Side-chain replacements in a minibinder against a DUF1834 protein

The target is a DUF1834-containing protein from Magnetobacterium.

Target sequence: MEDILSIERAIIAKLKTIAALKNVGSYSGQFDTVLTLTLPAVLVMYDSATIDNVAGRGVHGIVTVRFTVLVVGKTSYGRETISTDVRSSLDAVRNALNGLQINGKNKILTWEGEKLEMISKAGEFWYAQSYKFIDSLSEGLKQ

Starting minibinder: SMSEPERRAERQAFIDAMLRIKELVRAPGAKRKLERFLREVRRNGPDTPYTQFIIRALERLIARA

Modelled complex:
Amino acid sequence: MEDILSIERAIIAKLKTIAALKNVGSYSGQFDTVLTLTLPAVLVMYDSATIDNVAGRGVHGIVTVRFTVLVVGKTSYGRETISTDVRSSLDAVRNALNGLQINGKNKILTWEGEKLEMISKAGEFWYAQSYKFIDSLSEGLKQ
Amino acid sequence: SMSEPERRAERQAFIDAMLRIKELVRAPGAKRKLERFLREVRRNGPDTPYTQFIIRALERLIARA
């Protein structure tokens, strides 16, 4: 739980290795460059953490941490068809983040899907990709 | 503690605010329009991290305009 900023930083660091992305930011950091139309761009947003408290043998709680990654790209023409550049950016982000091992631990980020949230007047597609990271509060010696 | 529909609504409001900022920075009288939007966000925005991010972005843009 105290590692949310650490998880966010690991996601950002991985995304910065993707040469095609012109801008990578987070909502907890500086997001000014997304305002400039230098696309494709990505914003990492902490979404939620949920605790499933389980009273039982050997399991005391499961924490699911979720991040939303906004992927913003510009379509060429044909509003009914996602452009190759936008699809390529979505695929590159998913390929980089799905299975990403967080902070060297055997805990991985898992892609949960994507959704088109908005198309701007300028033809920018704003997609949200959902990722989860599952941690356990009481792993270790269990019956 | 927010439900999933509430979180999605917050994301869409955030995207709407970002798009409005992108329009305002190119408009005639950008500084005055950004200041008006900042007052609107401070008055009406929910107390969330997304609102604080929008406020910080507006403050920086106004300072540069």
């Amino acid at each position: 739980m105290e590692d949310i900023l650490s998880i966010e930083r690991a996601i950002i660091a991985k995304l910065k290795t993707i040469a095609a992305l012109k801008n990578v930011g987070s909502y907890s950091g500086q997001f000014d460059t997304v305002l400039t139309l230098t696309l494709p761009a990505v914003l990492v947003m902490y979404d939620s953490a949920t605790i499933d408290n389980v009273a039982g043998r050997g399991v005391h709680g499961i924490v699911t941490v979720r991040f939303t990654v906004l992927v913003v790209g510009k379509t060429s023409y044909g509003r009914e068809t996602i452009s190759t550049d936008v699809r390529s950016s979505l695929d590159a982000v998913r390929n980089a983040l799905n299975g990403l091992q967080i902070n060297g631990k055997n805990k991985i980020l898992t892609w949960e899907g994507e959704k088109l949230e908005m198309i701007s007047k300028a033809g920018e597609f704003w997609y949200a990709q959902s990722y989860k990271f599952i941690d356990s509060l009481s792993e270790g010696l269990k019956q | 503690s927010m439900s999933e529909p509430e979180r999605r609504a917050e994301r869409q409001a955030f995207i709407d605010a970002m798009l409005r900022i992108k329009e305002l920075v190119r408009a005639p009288g950008a500084k005055r329009k950004l200041e008006r939007f900042l007052r609107e966000v401070r008055r009406n925005g929910p107390d969330t991290p997304y609102t604080q991010f929008i406020i910080r972005a507006l403050e920086r843009l106004i300072a540069r305009a």

All structures and effects on binding here are predictions, not measurements, and may be mistaken.

1. Q: Binder Ile21, in the first helix, only grazes target Leu35. How does I21P compare with the parent, the best design so far? A: It ranks far worse and is discarded. No reliable complex emerges, probably because proline lacks a backbone NH and disrupts the helix.

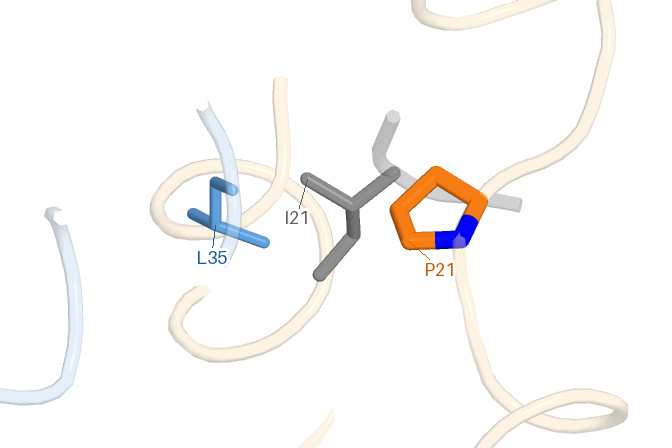
I21P overlaid on the parent's pose near Leu35, with the old side chain gray, the new one orange and target residues blue. Here and below, any dashes link polar atoms that lie close in one sampled model; the discussion ignores those that don't recur across predictions.

2. Q: Binder Met18 lies against target Leu35 and Trp126, Ile21 grazes Leu35, and Arg60, in the third helix, forms a salt bridge with target Asp32. What does M18L/I21A/R60E do? A: The ranking hardly moves, so the parent stays. Leu18 keeps Trp126, while Ala21 and Glu60 make no lasting contact. The lost interactions may be dispensable, or the replacements may offset one another.

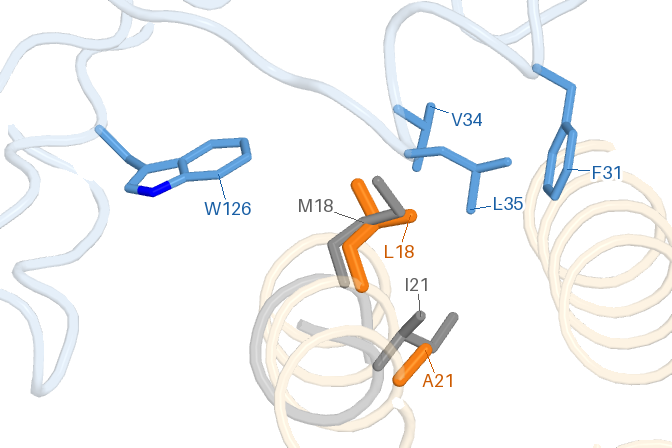
M18L and I21A with target Phe31, Val34, Leu35 and Trp126.

3. Q: Binder Phe14 rests on target Leu43, Met45 and Leu70, Arg26 on target Leu37, and Arg64 brushes target Asp32. How does F14Y/R26Y/R64F fare? A: It is expected to hurt greatly and is dropped. The model finds no convincing pose. Burying Tyr14's hydroxyl among nonpolar side chains could be costly, but any of the replacements might be responsible.

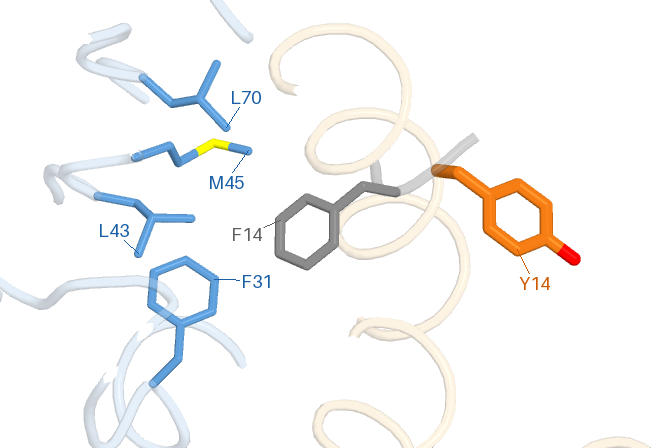
F14Y overlaid on the parent's pose, with target Phe31, Leu43, Met45 and Leu70.

4. Q: Binder Arg64 sits just within reach of target Asp32. What happens with R64Y alone? A: It ranks worse and is not kept. Tyr64 finds no steady partner, and removing a positive charge near Asp32 may sacrifice a loose attraction.

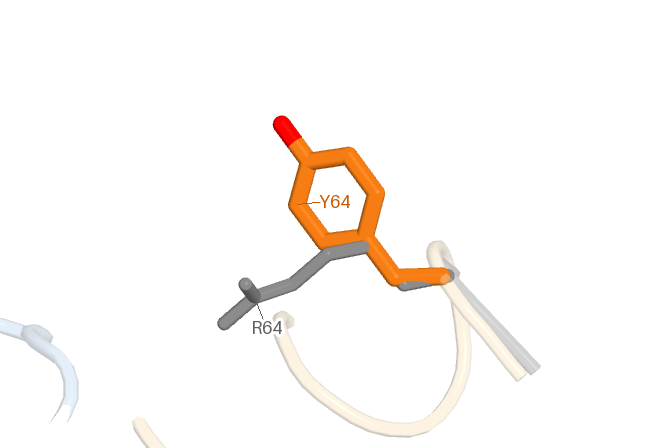
R64Y with the parent laid onto the new pose and no target residue close enough to draw.

5. Q: Binder Arg8, in the first helix, pairs with target Glu117 and presses against the like-charged Lys115. Binder Leu19 covers target Met118, Ser120 and Trp126, and Ile21 skims Leu35. What comes of R8A/L19A/I21F? A: It ranks far worse, leaving the parent in place. No dependable pose appears. Shrinking Leu19 plausibly removes important packing, though the effects cannot be separated.

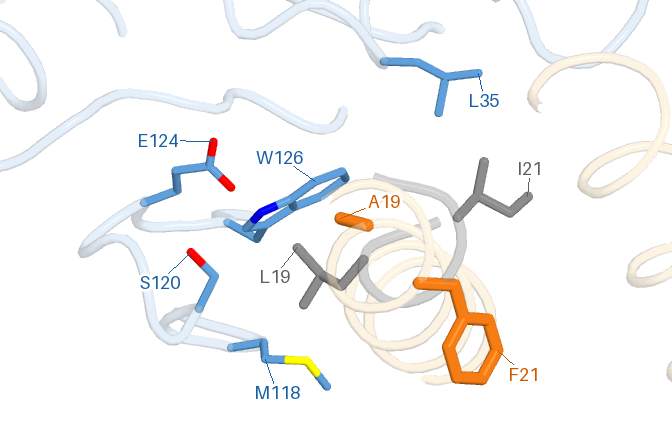
L19A and I21F overlaid on the parent's pose, with target Leu35, Met118, Ser120 and Trp126.

6. Q: Binder Ile15 nestles among target Leu70, Glu117, Met118 and Trp126. Binder Arg60 pairs with target Asp32, and Leu61 touches target Leu35. How does I15V/R60K/L61Y do? A: It is expected to reduce affinity sharply and is rejected. The complex cannot be modelled with confidence. Valine may underfill Ile15's site, but the other replacements could also contribute.

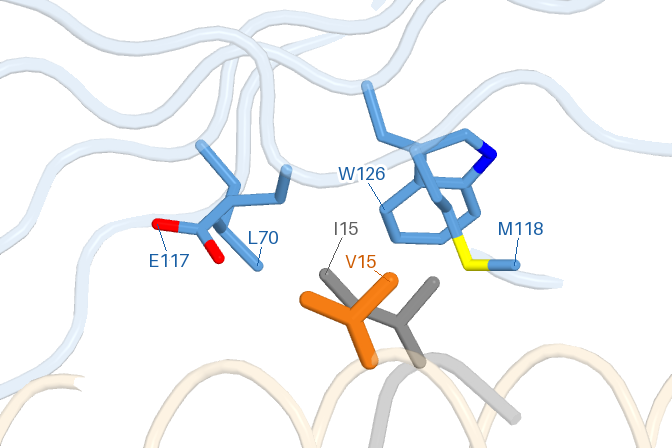
I15V with target Leu70, Glu117, Met118 and Trp126.

7. Q: Binder Met18 contacts target Leu35 and Trp126, and Arg60 pairs with target Asp32. Binder Lys22, in the first helix, touches target Leu37 and bridges to Glu124. What does M18L/K22R/R60E bring? A: It ranks better and becomes the parent. Leu18 meets target Val34 and Trp126, Arg22 keeps Glu124 while leaning on Leu35, and Glu60 skims target Gly29 and Phe31. Binder Glu4 gains a salt bridge to target Lys115, and binder Arg7 loses its bridge to target Asp47. Compared with round 2, the gain could reflect gaining Arg22, retaining Ile21, or both.

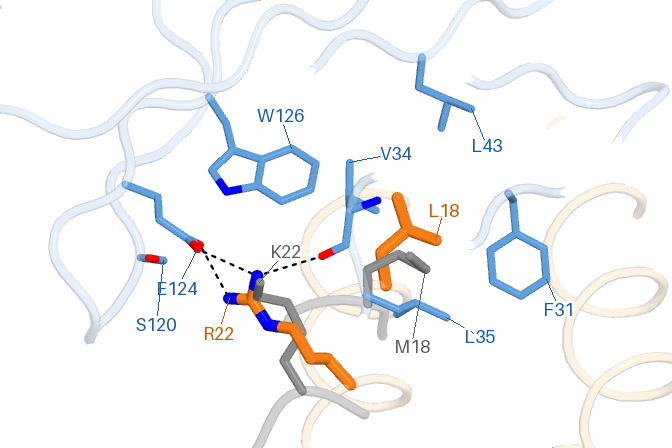
M18L and K22R with target Val34, Leu35, Glu124 and Trp126.

8. Q: Binder Arg11, in the first helix, lies along target Glu117 and forms a salt bridge with it, near target Lys115. What is the effect of R11Y? A: It ranks far worse and is set aside. No trustworthy pose is found. Tyrosine cannot supply the salt bridge, and its rigid ring may fit poorly where arginine can bend.

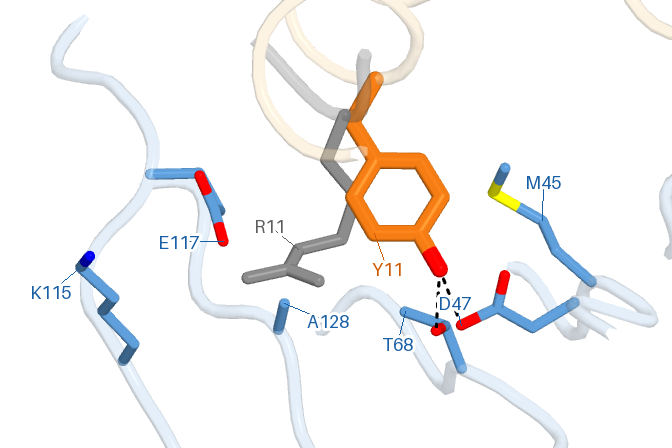
R11Y with target Asp47, Thr68, Lys115, Glu117 and Ala128.

9. Q: Binder Gln52, in the third helix, lightly brushes target Tyr27. What does Q52R change? A: It ranks about level, and Gln52 stays. Arg52 makes no consistent contact, suggesting a peripheral position.

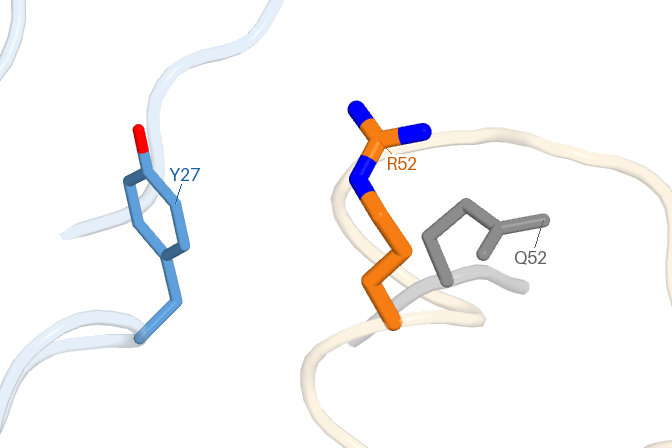
Q52R beside target Tyr27.

10. Q: Binder Leu61 now sits against target Phe31 and Leu35. How does L61W fare? A: Little change in affinity is expected, and it is not adopted. Trp61 retains only Leu35, while binder Arg56 picks up Phe31 and binder Glu23 loses a salt bridge to target Lys121. The larger ring seems tolerated without adding useful packing.

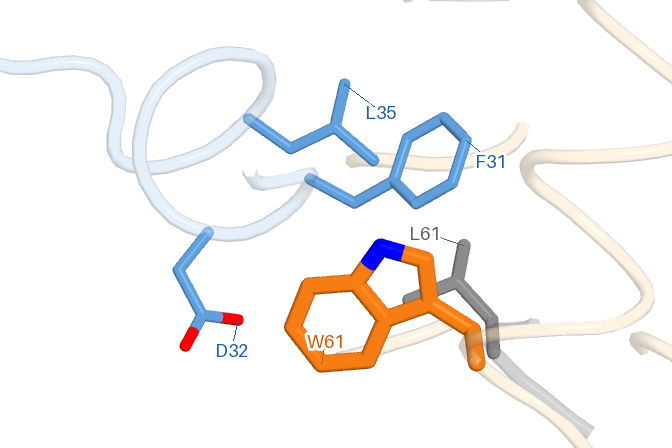
L61W with target Phe31, Asp32 and Leu35.

11. Q: Binder Met2, in the N-terminal loop, has no regular target partner. What follows from M2R? A: It is expected to enhance affinity and is carried forward. Arg2 forms a salt bridge with target Asp47, likely restoring an attraction that binder Arg7 gave up in round 7.

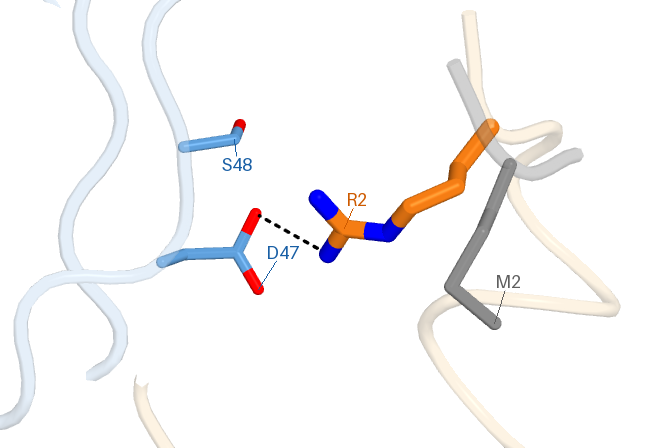
M2R with target Asp47 and Ser48.

12. Q: Binder Gln52 still only skims target Tyr27. What about Q52E? A: The ranking is essentially unchanged, as is the parent. Glu52 grazes the same ring. With neither charge making a difference, this position appears to contribute little.

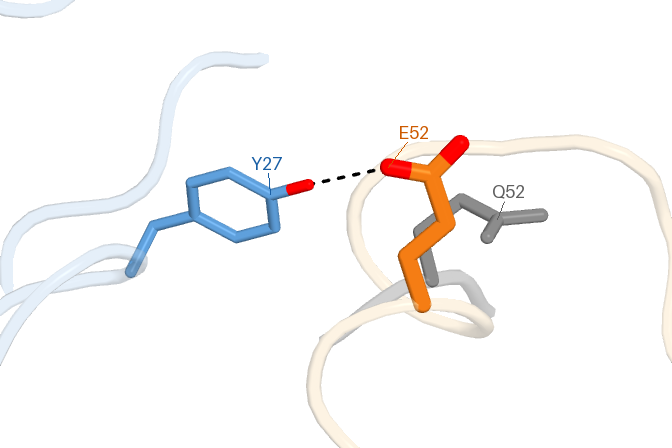
Q52E beside target Tyr27.

13. Q: Binder Leu19 rests against target Ser120 and Trp126. How does L19M compare? A: It ranks far worse, so leucine stays. Met19 keeps both partners and adds target Met118, while binder Arg8 loses some of its hold on target Lys115, Leu116 and Glu117. These contacts do not readily explain so large a drop. Perhaps leucine's branched shape fits better than a flexible, linear chain.

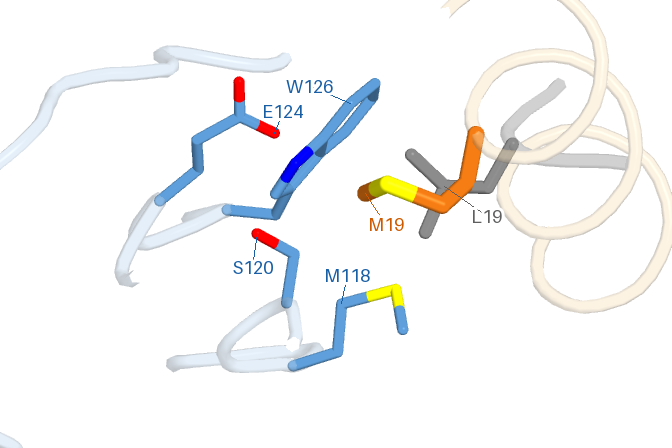
L19M with target Met118, Ser120, Glu124 and Trp126.

14. Q: Binder Arg8 bridges to target Glu117, hydrogen-bonds to the backbone of target Leu116 and lies against target Lys115. What does R8S do? A: It is expected to help and joins the parent. Ser8 hydrogen-bonds to Lys115 and Glu117. Binder Arg2 gains a hydrogen bond to target Ser48, and binder Arg11 reaches target Ala128. A small neutral side chain probably relieves repulsion from Lys115 while keeping polar contacts.

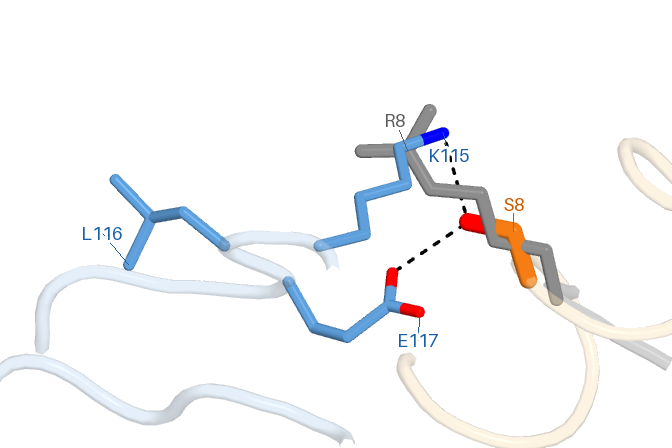
R8S with target Lys115, Leu116 and Glu117.

15. Q: Binder Arg56, in the third helix, leans on target Tyr27. What results from R56M? A: It ranks much like the parent, which is retained. Met56 also lies against Tyr27, so the contact seems to depend on a long side chain more than on charge.

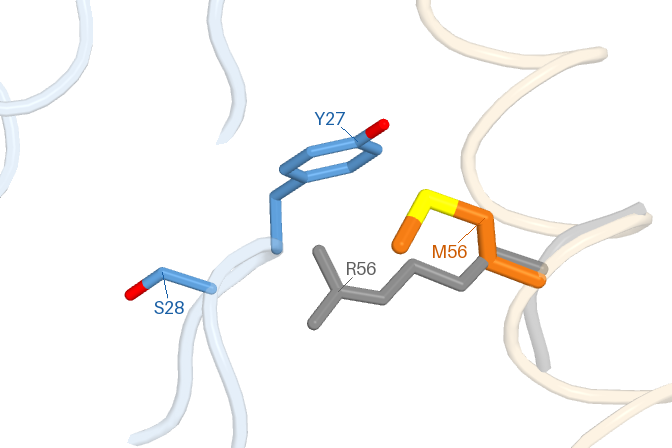
R56M with target Tyr27 and Ser28.

16. Q: Binder Leu19, within the first helix, contacts target Ser120 and Trp126. How does L19P fare? A: A large loss of affinity is expected, and it is discarded. Pro19 touches target Met118 and Trp126, but the binder shifts. Its Arg2 lets go of target Asp47 and Ser48, and its Arg11 takes up Asp47. Proline likely distorts the helix as well as removing leucine's fit.

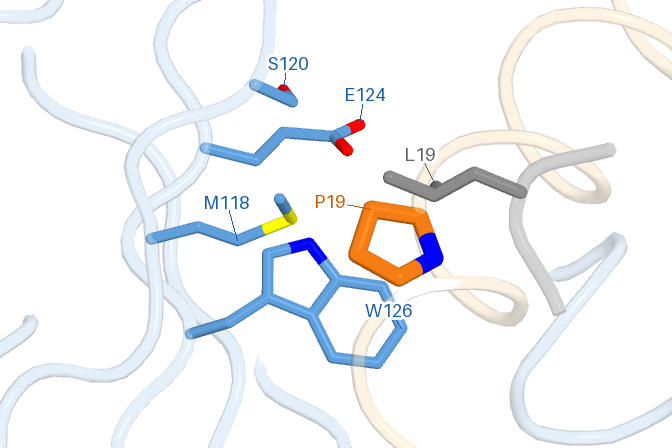
L19P with target Met118, Ser120, Glu124 and Trp126.

17. Q: Binder Ile15 fills the space between target Leu70, Glu117, Met118 and Trp126. What happens with I15A? A: It ranks far worse and goes no further. Ala15 keeps Met118 and Trp126 but cannot reach Leu70 or Glu117, probably leaving a cavity in the interface.

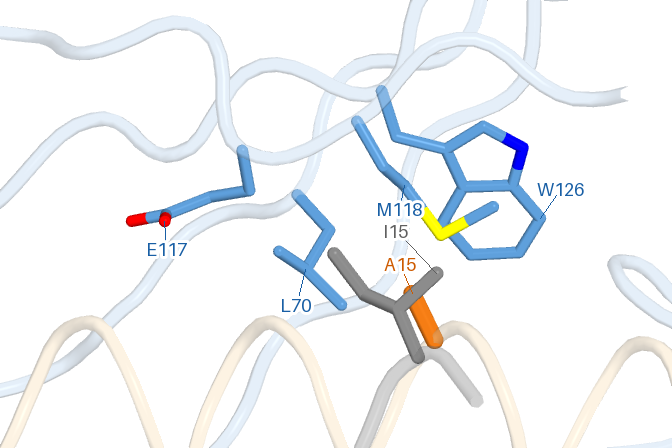
I15A with target Leu70, Glu117, Met118 and Trp126.

18. Q: Binder Arg11 touches target Thr68 and Ala128 and pairs with Glu117. Binder Ile15 meets target Leu70, Glu117, Met118 and Trp126, and Leu19 meets target Ser120 and Trp126. What does R11Y/I15F/L19Y do? A: It is expected to hurt badly, and the parent stands. No credible pose results. The rings may crowd the interface, but R11Y alone has a similar effect in round 8, so the other replacements cannot be judged.

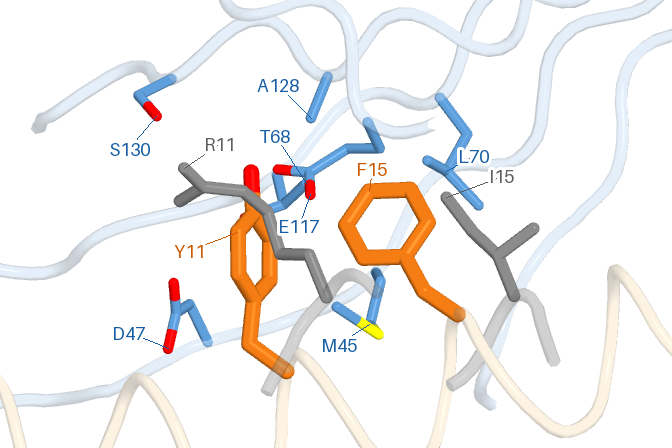
I15F and R11Y with target Asp47, Thr68, Leu70, Glu117 and Ala128.

19. Q: Binder Phe14 spans target Leu43, Met45 and Leu70. How does F14I compare? A: It ranks worse and is not kept. Ile14 holds only Met45, and binder Arg2 loses its hydrogen bond to target Ser48. Isoleucine is nonpolar too, but apparently lacks the ring's reach.

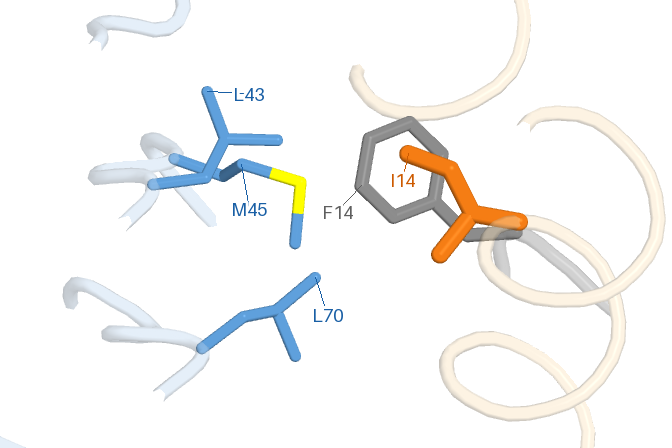
F14I with target Leu43, Met45 and Leu70.

The best design overall comes from round 14 and carries M2R/R8S/M18L/K22R/R60E. It ranks far better than the start, with a confidently predicted interface.

Final sequence: SRSEPERSAERQAFIDALLRIRELVRAPGAKRKLERFLREVRRNGPDTPYTQFIIRALEELIARA

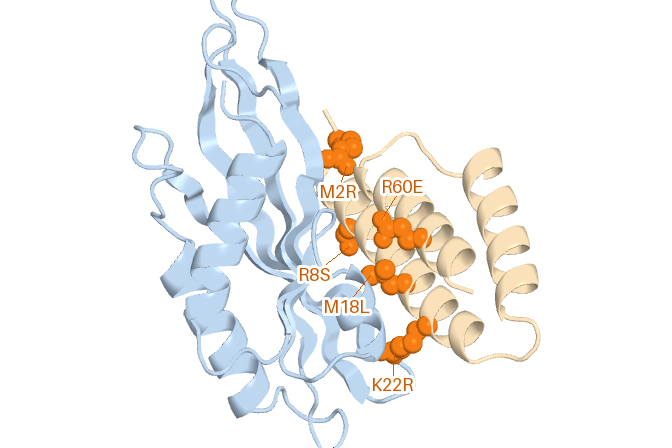
The final complex, with the target pale blue, the binder pale orange and side chains that differ from the start as orange spheres.

The predictions favor an intact first helix with closely fitted nonpolar side chains against the target's strands: Phe14 over Leu43, Met45 and Leu70, Ile15 between Leu70 and Trp126, and Leu19 against Ser120 and Trp126. Around these, they favor binder Arg11 paired with target Glu117, a small polar residue at position 8 beside target Lys115, and positive charges at positions 2 and 64 facing target Asp47 and Asp32. Binder Leu18 on target Trp126, Arg22 paired with target Glu124, and Glu60 by target Phe31 are supported only as a group.

In the third helix, binder Tyr50 and Phe53, both untested, cover target Met45, with Phe53 also reaching target Tyr27 and Phe31. Positions 52, 56 and 61 tolerate the replacements tried without benefiting. The predictions argue against proline within the first helix, smaller side chains at 14 or 15, methionine at 19, and tyrosine at 11 or 64.